# Reshaping a nanobody against the tail terminator

The target was the tail terminator: MTADNELVELRGELADVIAGPMPADLTVYDHVPARVQLPAAFVMAGQPYLEAGQSFGSSIVRYGVVLLTQPSLNADETDQLDRQLMRIQRRLLAAGYVVERIDRPEIQDLNGAEVLATALNVALDAAFD

The starting nanobody, numbered sequentially, was: ELQLVESGGGLVQAGGSLTVSCAASGFTISKNAVGWSRQAPGKERELVAAITRRGFIFYADTVKGRFTISRDNAKNTLYLQMNSLKPEDTAMYYCAKPKRVDGKVETYWGQGTQVTVSG

Here is the predicted structure of the unmutated complex.
């Protein structure tokens, strides 16, 4: 891995953590996908993406983790969404990430298809050489 | 060629100990998230333990305090030390890693090794 790839590798590692080395009940992408089978999640650059950290030579790197589910409002699907969010949060916390915010679900257009999108703001402290 | 080969399974009495191993080739184990899942007859496969590239370790609640995941970078091998085994730990144990295909995360599985706990 070259030093120039660190943001690429951090994004990929985050996607791997969300998916976990376990049977998939969620399709995970390390980028914004054009088409998906639901439920899915993807990782994108966060806001702000990179800022100075608390220690000399460190940075805070942020990613958006977006969970995509069927655009439905019934009670069972609402409960399933909350359970998936808590599972993702537990994996992120165990893997040393900070979950700064989980936004409310919103209907989004993904290349002509409506999806329910729920974003997590995820941060980590990284040292770049 | 990427390969994960589990070994070390067998029959063991309740309360006993067993270590299963996963020899990796085609990738460097210390540069990847890797882990163990298990599947008991008639049950869904469940995550048992995982270790991330940065060294963070996860255990399922059902095994925490009894099982230890570790890796030997020189041998490119992942281990699961299982102590205080119970009959409910009986399962096929699979080594797994995520891999990305066109940015989509998929799981690569080994063939599995059977652990049977009697008594």
């Amino acid at each position: 891995m070259t030093a120039d790839n660190e943001l690429v590798e951090l994004r990929g590692e985050l996607a791997d953590v969300i998916a976990g080395p376990m049977p998939a009940d969620l399709t995970v992408y390390d980028h914004v996908p054009a088409r998906v089978q639901l439920p899915a999640a993807f990782v994108m650059a966060g806001q702000p993406y990179l800022e100075a950290g608390q220690s000399f030579g460190s940075s805070i790197v942020r990613y958006g983790v977006v969970l995509l589910t069927q655009p439905s409002l019934n009670a069972d699907e609402t409960d399933q969404l909350d359970r998936q969010l808590m599972r993702i949060q537990r994996r992120l916390l165990a893997a040393g990430y900070v979950v700064e915010r989980i936004d409310r679900p919103e209907i989004q257009d993904l290349n002509g298809a409506e999806v329910l999108a729920t974003a997590l703001n995820v941060a980590l402290d990284a040292a770049f050489d | 060629e990427l390969q994960l080969v589990e070994s070390g399974g067998g029959l063991v009495q309740a309360g006993g100990s067993l270590t299963v191993s996963c020899a990796a080739s085609g990738f460097t184990i210390s540069k990847n998230a890797v882990g163990w899942s298990r599947q008991a007859p008639g049950k869904e496969r469940e995550l048992v333990a995982a270790i991330t590239r940065r060294g963070f370790i996860f255990y399922a609640d059902t095994v925490k305090g009894r099982f230890t995941i570790s890796r030997d970078n020189a041998k490119n091998t992942l281990y699961l030390q299982m102590n205080s085994l119970k009959p409910e730990d009986t399962a096929m144990y699979y080594c797994a890693k995520p891999k990305r295909v066109d940015g989509k995360v998929e799981t690569y599985w080994g063939q599995g090794t059977q652990v049977t706990v009697s008594g």

Every structure and outcome here was computed rather than measured, so take each effect on binding as a prediction.

## The CDR2 and CDR3 loops

The first variant changed the nanobody's Arg53 to Asp and Lys104 to Tyr. Arg53, in CDR2, had formed a salt bridge with target Glu13, while Lys104, in CDR3, had rested against target Thr27 and Tyr29. The pair ranked far worse than the starting design, our baseline. No reliable binding pose emerged. Asp may have repelled Glu13, but either swap could have been responsible.

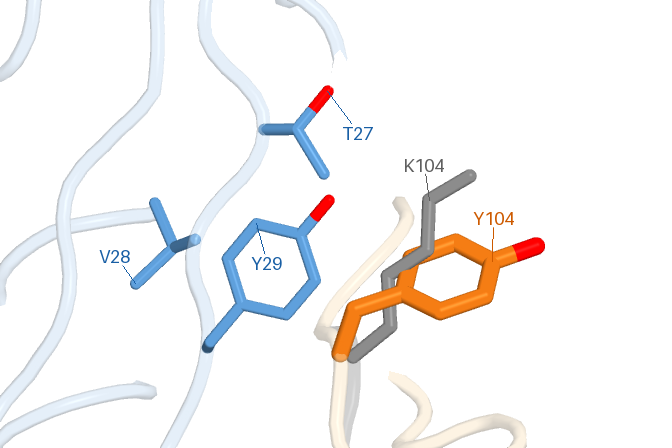
Lys104 to Tyr beside target Thr27, Val28 and Tyr29, with the old side chain gray, the new one orange and target residues blue. Throughout, dashed lines are the polar contacts of just the one model drawn; the text counts only contacts that most of the models share.

Next came Ala50 to Val and Val105 to Tyr. Ala50, in CDR2, had touched target Pro21. Val105, in CDR3, had nestled among target Ala15, Ala19 and Val28, sharing a backbone hydrogen bond with Val28. Predicted binding was greatly reduced, and the nanobody's placement became uncertain. Both swaps added bulk, so crowding at either site was plausible.

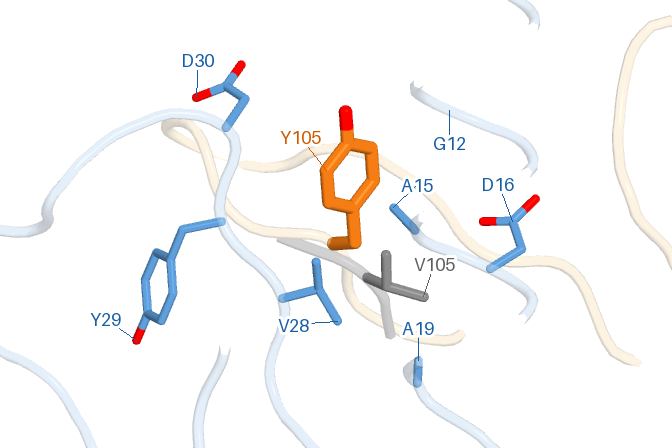
Val105 to Tyr, with target residues including Ala15, Ala19 and Val28.

What about Lys104 to Tyr alone, at its contact with target Thr27 and Tyr29? This variant was far inferior by the score and gave no dependable pose. The swap was therefore damaging without any change at position 53. Perhaps a flexible lysine could lie along that target strand where a rigid ring could not.

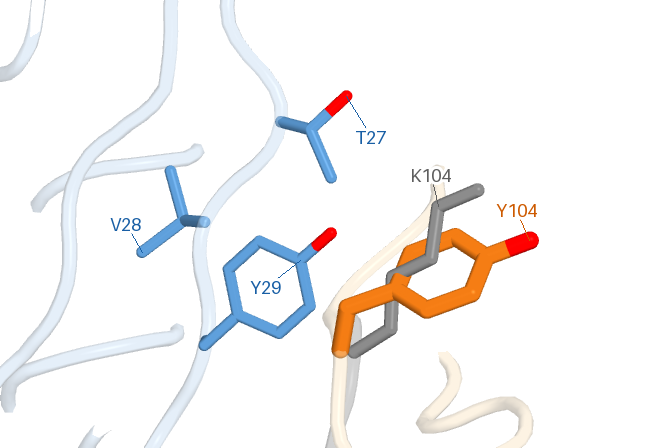
Lys104 to Tyr alongside target Thr27, Val28 and Tyr29.

Another variant paired Gly103 to Arg with Lys104 to Leu. Gly103 had made a backbone hydrogen bond with target Asp30, just beyond the lysine's contacts. It ranked far worse, with no convincing complex. Glycine allows backbone turns that other residues resist, so the loop may have been strained, although losing the lysine could also explain the result.

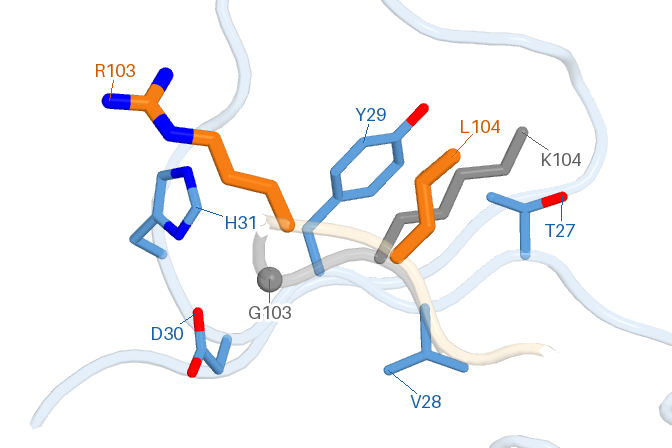
Gly103 to Arg and Lys104 to Leu, with target Thr27 through His31.

Then Phe56 to Leu was combined with Arg100 to Asn. Phe56, in CDR2, had covered target Ala95 and Gly96. Arg100, in CDR3, had formed salt bridges with target Asp16 and Asp30 and a hydrogen bond to the backbone of target Gly12. Predicted binding fell sharply, and the pose was unresolved. Short, neutral Asn could not replace those salt bridges, a likely cost, though neither swap was tested alone.

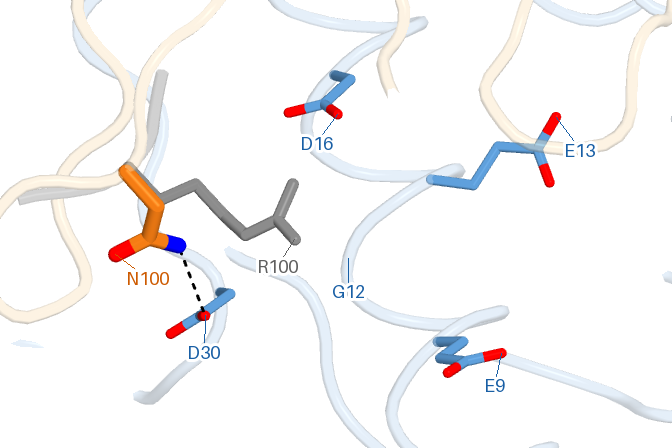
Arg100 to Asn, with target residues including Gly12, Asp16 and Asp30.

Arg100 to Tyr changed that same contact with the target's aspartates, this time alongside Ala96 to Ile, at the base of CDR3 against target Pro21. By the score, the result was far inferior, and no trustworthy pose remained. Lost positive charge was again a suspect, as was crowding near the proline. The starting design remained the baseline.

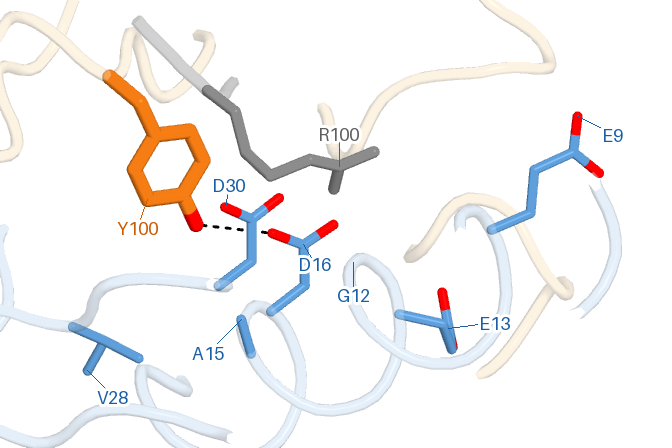
Arg100 to Tyr, with target residues including Gly12, Asp16 and Asp30.

## Along the target's helices

The next variant carried Ile57 to Thr in CDR2 and Pro98 to Leu in CDR3. Ile57 had made no lasting target contact, and Pro98 had leaned on target Asp16. This one ranked better, and both swaps entered the baseline. Leu98 kept Asp16 and reached target Gly20 and Pro21, while Thr57 only grazed target Ala94. Elsewhere, nanobody Arg54 gained contact with target Leu124, and nanobody Phe58 with target Arg91. Leucine may have filled spare space at the helix end, though its contribution was not isolated.

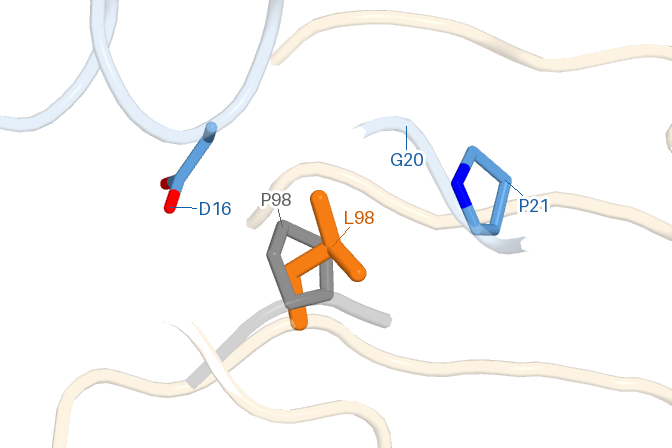
Pro98 to Leu beside target Asp16, Gly20 and Pro21.

Arg54 to Glu followed. This CDR2 arginine had held target Glu13 through a salt bridge and a backbone hydrogen bond, touched target Leu124 and hydrogen-bonded to the backbone of target Ala95. Predicted binding was much reduced. Glu54 still lay against Glu13 but lost the other interactions, and placing two acids together probably turned attraction into repulsion.

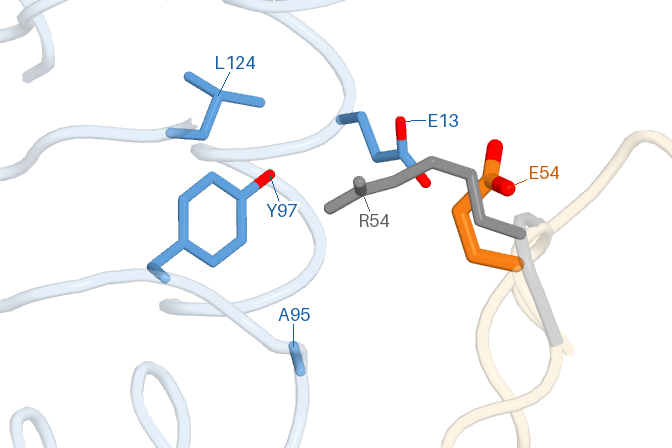
Arg54 to Glu, with target Glu13, Ala95, Tyr97 and Leu124.

Phe58 to Asp was then paired with Val105 to Tyr. Phe58, in CDR2, had pressed against target Arg91, and Val105 against target Ala15, Ala19 and Val28. The variant ranked far worse. Asp58 did form a salt bridge with Arg91, and Tyr105 kept the backbone bond while trading Ala19 for target Asp30. Other contacts appeared too, but nanobody Ser37 lost its hydrogen bond to target Pro21, and Arg54 its backbone bond to target Glu13. The new contacts apparently could not make up for a disturbed fit.

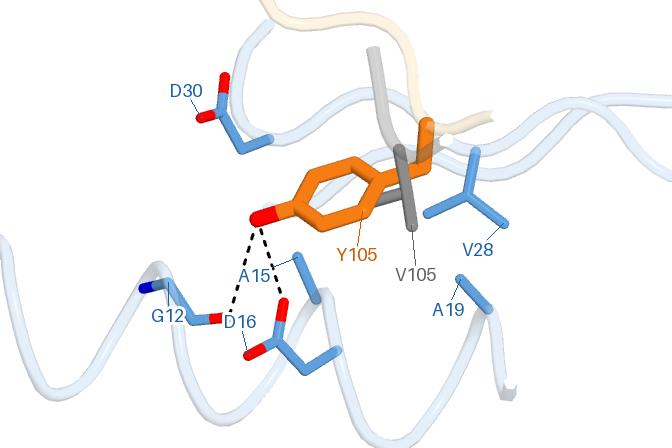
Val105 to Tyr, with target residues including Ala15, Ala19, Val28 and Asp30.

Within CDR3, Leu98 to Phe came with Asp102 to Arg. Leu98 had fitted against target Asp16, Gly20 and Pro21, whereas Asp102 had only brushed target His31. The combination was far inferior by the score and could not be placed reliably. The ring may have been too large for leucine's space, but the charge reversal could also have mattered.

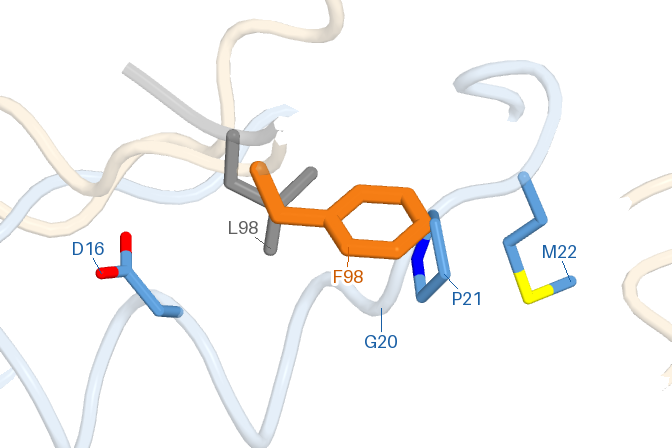
Leu98 to Phe, laid onto the earlier design's pose, with target Asp16, Gly20, Pro21 and Met22.

Val105 to Asp was a single swap at the contact with target Ala15, Ala19 and Val28. It reduced predicted binding severely and left no credible pose. Asp is close to valine in size, so the likelier problem was burying a charge on a nonpolar patch near target Asp16.

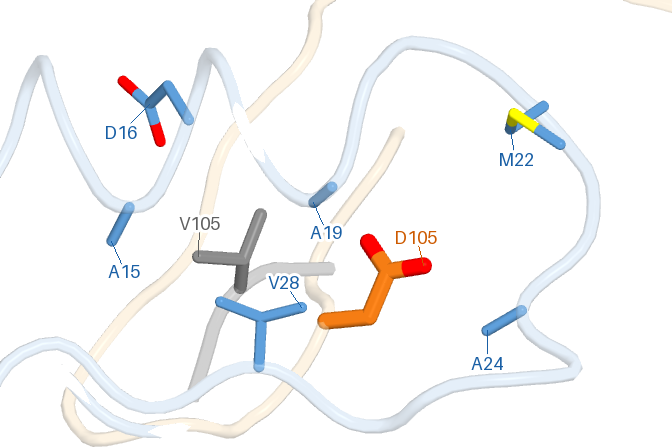
Val105 to Asp, laid onto the earlier design's pose, with target residues including Ala15, Asp16, Ala19 and Val28.

Phe58 to Tyr added a hydroxyl to the ring lying against target Arg91. The variant was superior by the score and became the baseline. Tyr58 retained Arg91 and also reached target Val17, although nanobody Arg54 lost touch with target Leu124. The slightly longer aromatic side chain probably helped by spanning the two helices.

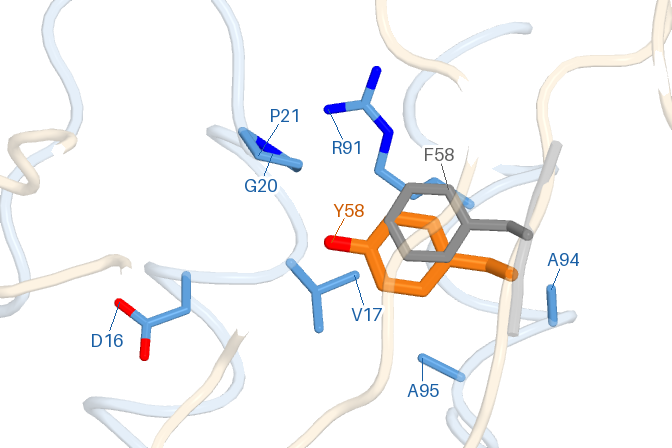
Phe58 to Tyr, with target residues including Val17, Arg91 and Ala94.

## Around target Pro21 and the interface rim

In CDR1, Gly35 to Leu replaced a residue that had only skimmed target Pro21. It ranked far worse. Leu35 did contact the proline, and nanobody Arg53 gained contacts with target Glu9 and Glu13. However, nanobody Ser37 lost its hydrogen bond to Pro21, Ala50 lost contact with that proline, and Arg45 parted from target Pro23. Leucine seemed to have displaced the target loop from its seat.

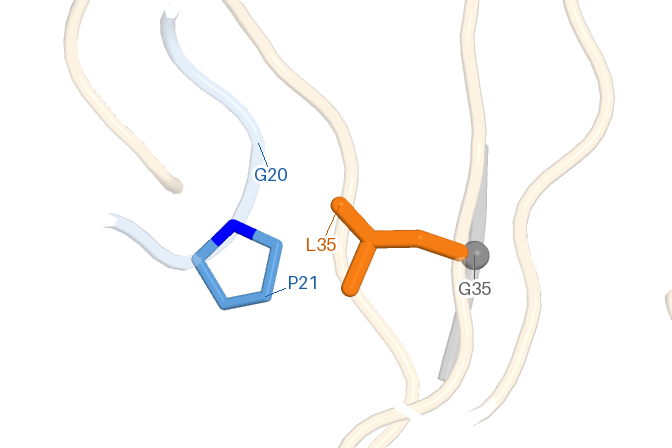
Gly35 to Leu beside target Gly20 and Pro21.

Phe56 to Asn arrived with Glu106 to Asp. Phe56 had lain over target Ala95 and Gly96, while Glu106, in CDR3, had no consistent target partner. Predicted binding was essentially unchanged, and neither swap was kept. Asn56 touched Ala95 and hydrogen-bonded to its backbone, and Asp106 remained unengaged. The polar bond may have offset the loss of the ring.

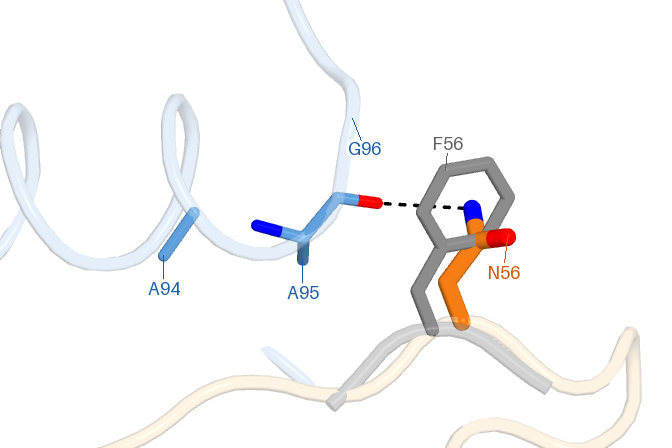
Phe56 to Asn beside target Ala94, Ala95 and Gly96.

Thr107 to Leu altered a CDR3 residue in faint contact with target Gly20, Pro21 and Met22. The score placed it far below the baseline, and its pose was uncertain. Leucine may have crowded that loop, or threonine may have helped CDR3 hold its shape.

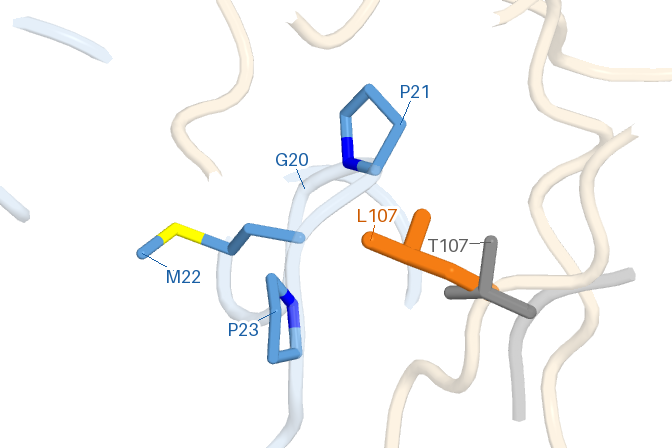
Thr107 to Leu, laid onto the earlier design's pose, with target Gly20 through Pro23.

Another variant combined Thr28 to Ala and Ala33 to Gly in CDR1 with Lys99 to Phe in CDR3. Of the old residues, only Ala33 had a persistent contact, with target Asp16. Predicted binding was improved, and all three swaps were kept. Ala28 and Gly33 made no lasting target contact, and Phe99 scarcely reached Asp16. The contacts did not explain the gain, and no single swap could take credit.

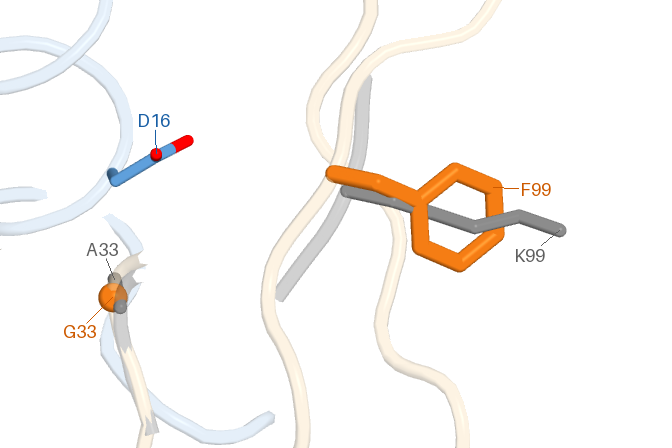
Ala33 to Gly and Lys99 to Phe, with target Asp16.

## The whole interface

That variant was the overall best and ranked far better than the start. It carried Thr28 to Ala, Ala33 to Gly, Ile57 to Thr, Phe58 to Tyr, Pro98 to Leu and Lys99 to Phe, and its interface was predicted with confidence.

Its sequence was: ELQLVESGGGLVQAGGSLTVSCAASGFAISKNGVGWSRQAPGKERELVAAITRRGFTYYADTVKGRFTISRDNAKNTLYLQMNSLKPEDTAMYYCAKLFRVDGKVETYWGQGTQVTVSG

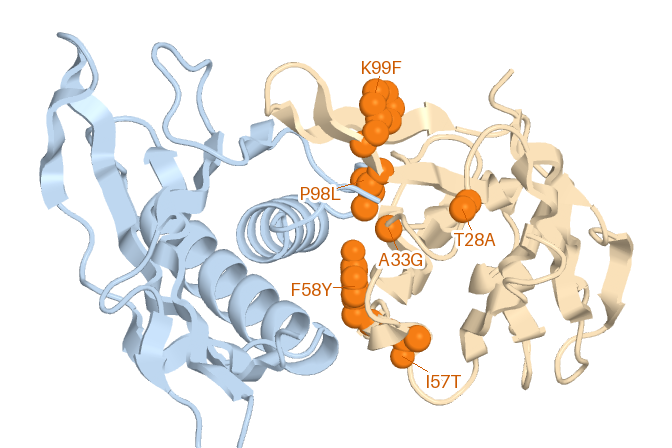
The final complex, with the target pale blue, the nanobody pale orange and side chains differing from the start as orange spheres.

So what did this target want? The predictions favored positive charge facing its acidic residues, with nanobody Arg54 at target Glu13 and probably Arg100 at target Asp16 and Asp30. Along the target strand, they favored a flexible Lys104 and a compact, nonpolar Val105, with backbone pairing from Gly103 and Val105. Modest extensions suited the helices, as with Tyr58 and probably Leu98, while position 56 appeared to accept either a ring or a hydrogen-bonding Asn.

Around target Pro21, the predictions favored preserving the cradle of nanobody Ser37, Leu47, Ala50 and Trp109. They argued against acids at nanobody positions 54 and 105, tyrosine at 104, and added bulk at 35 or 107, where a light contact did not mean there was room to grow.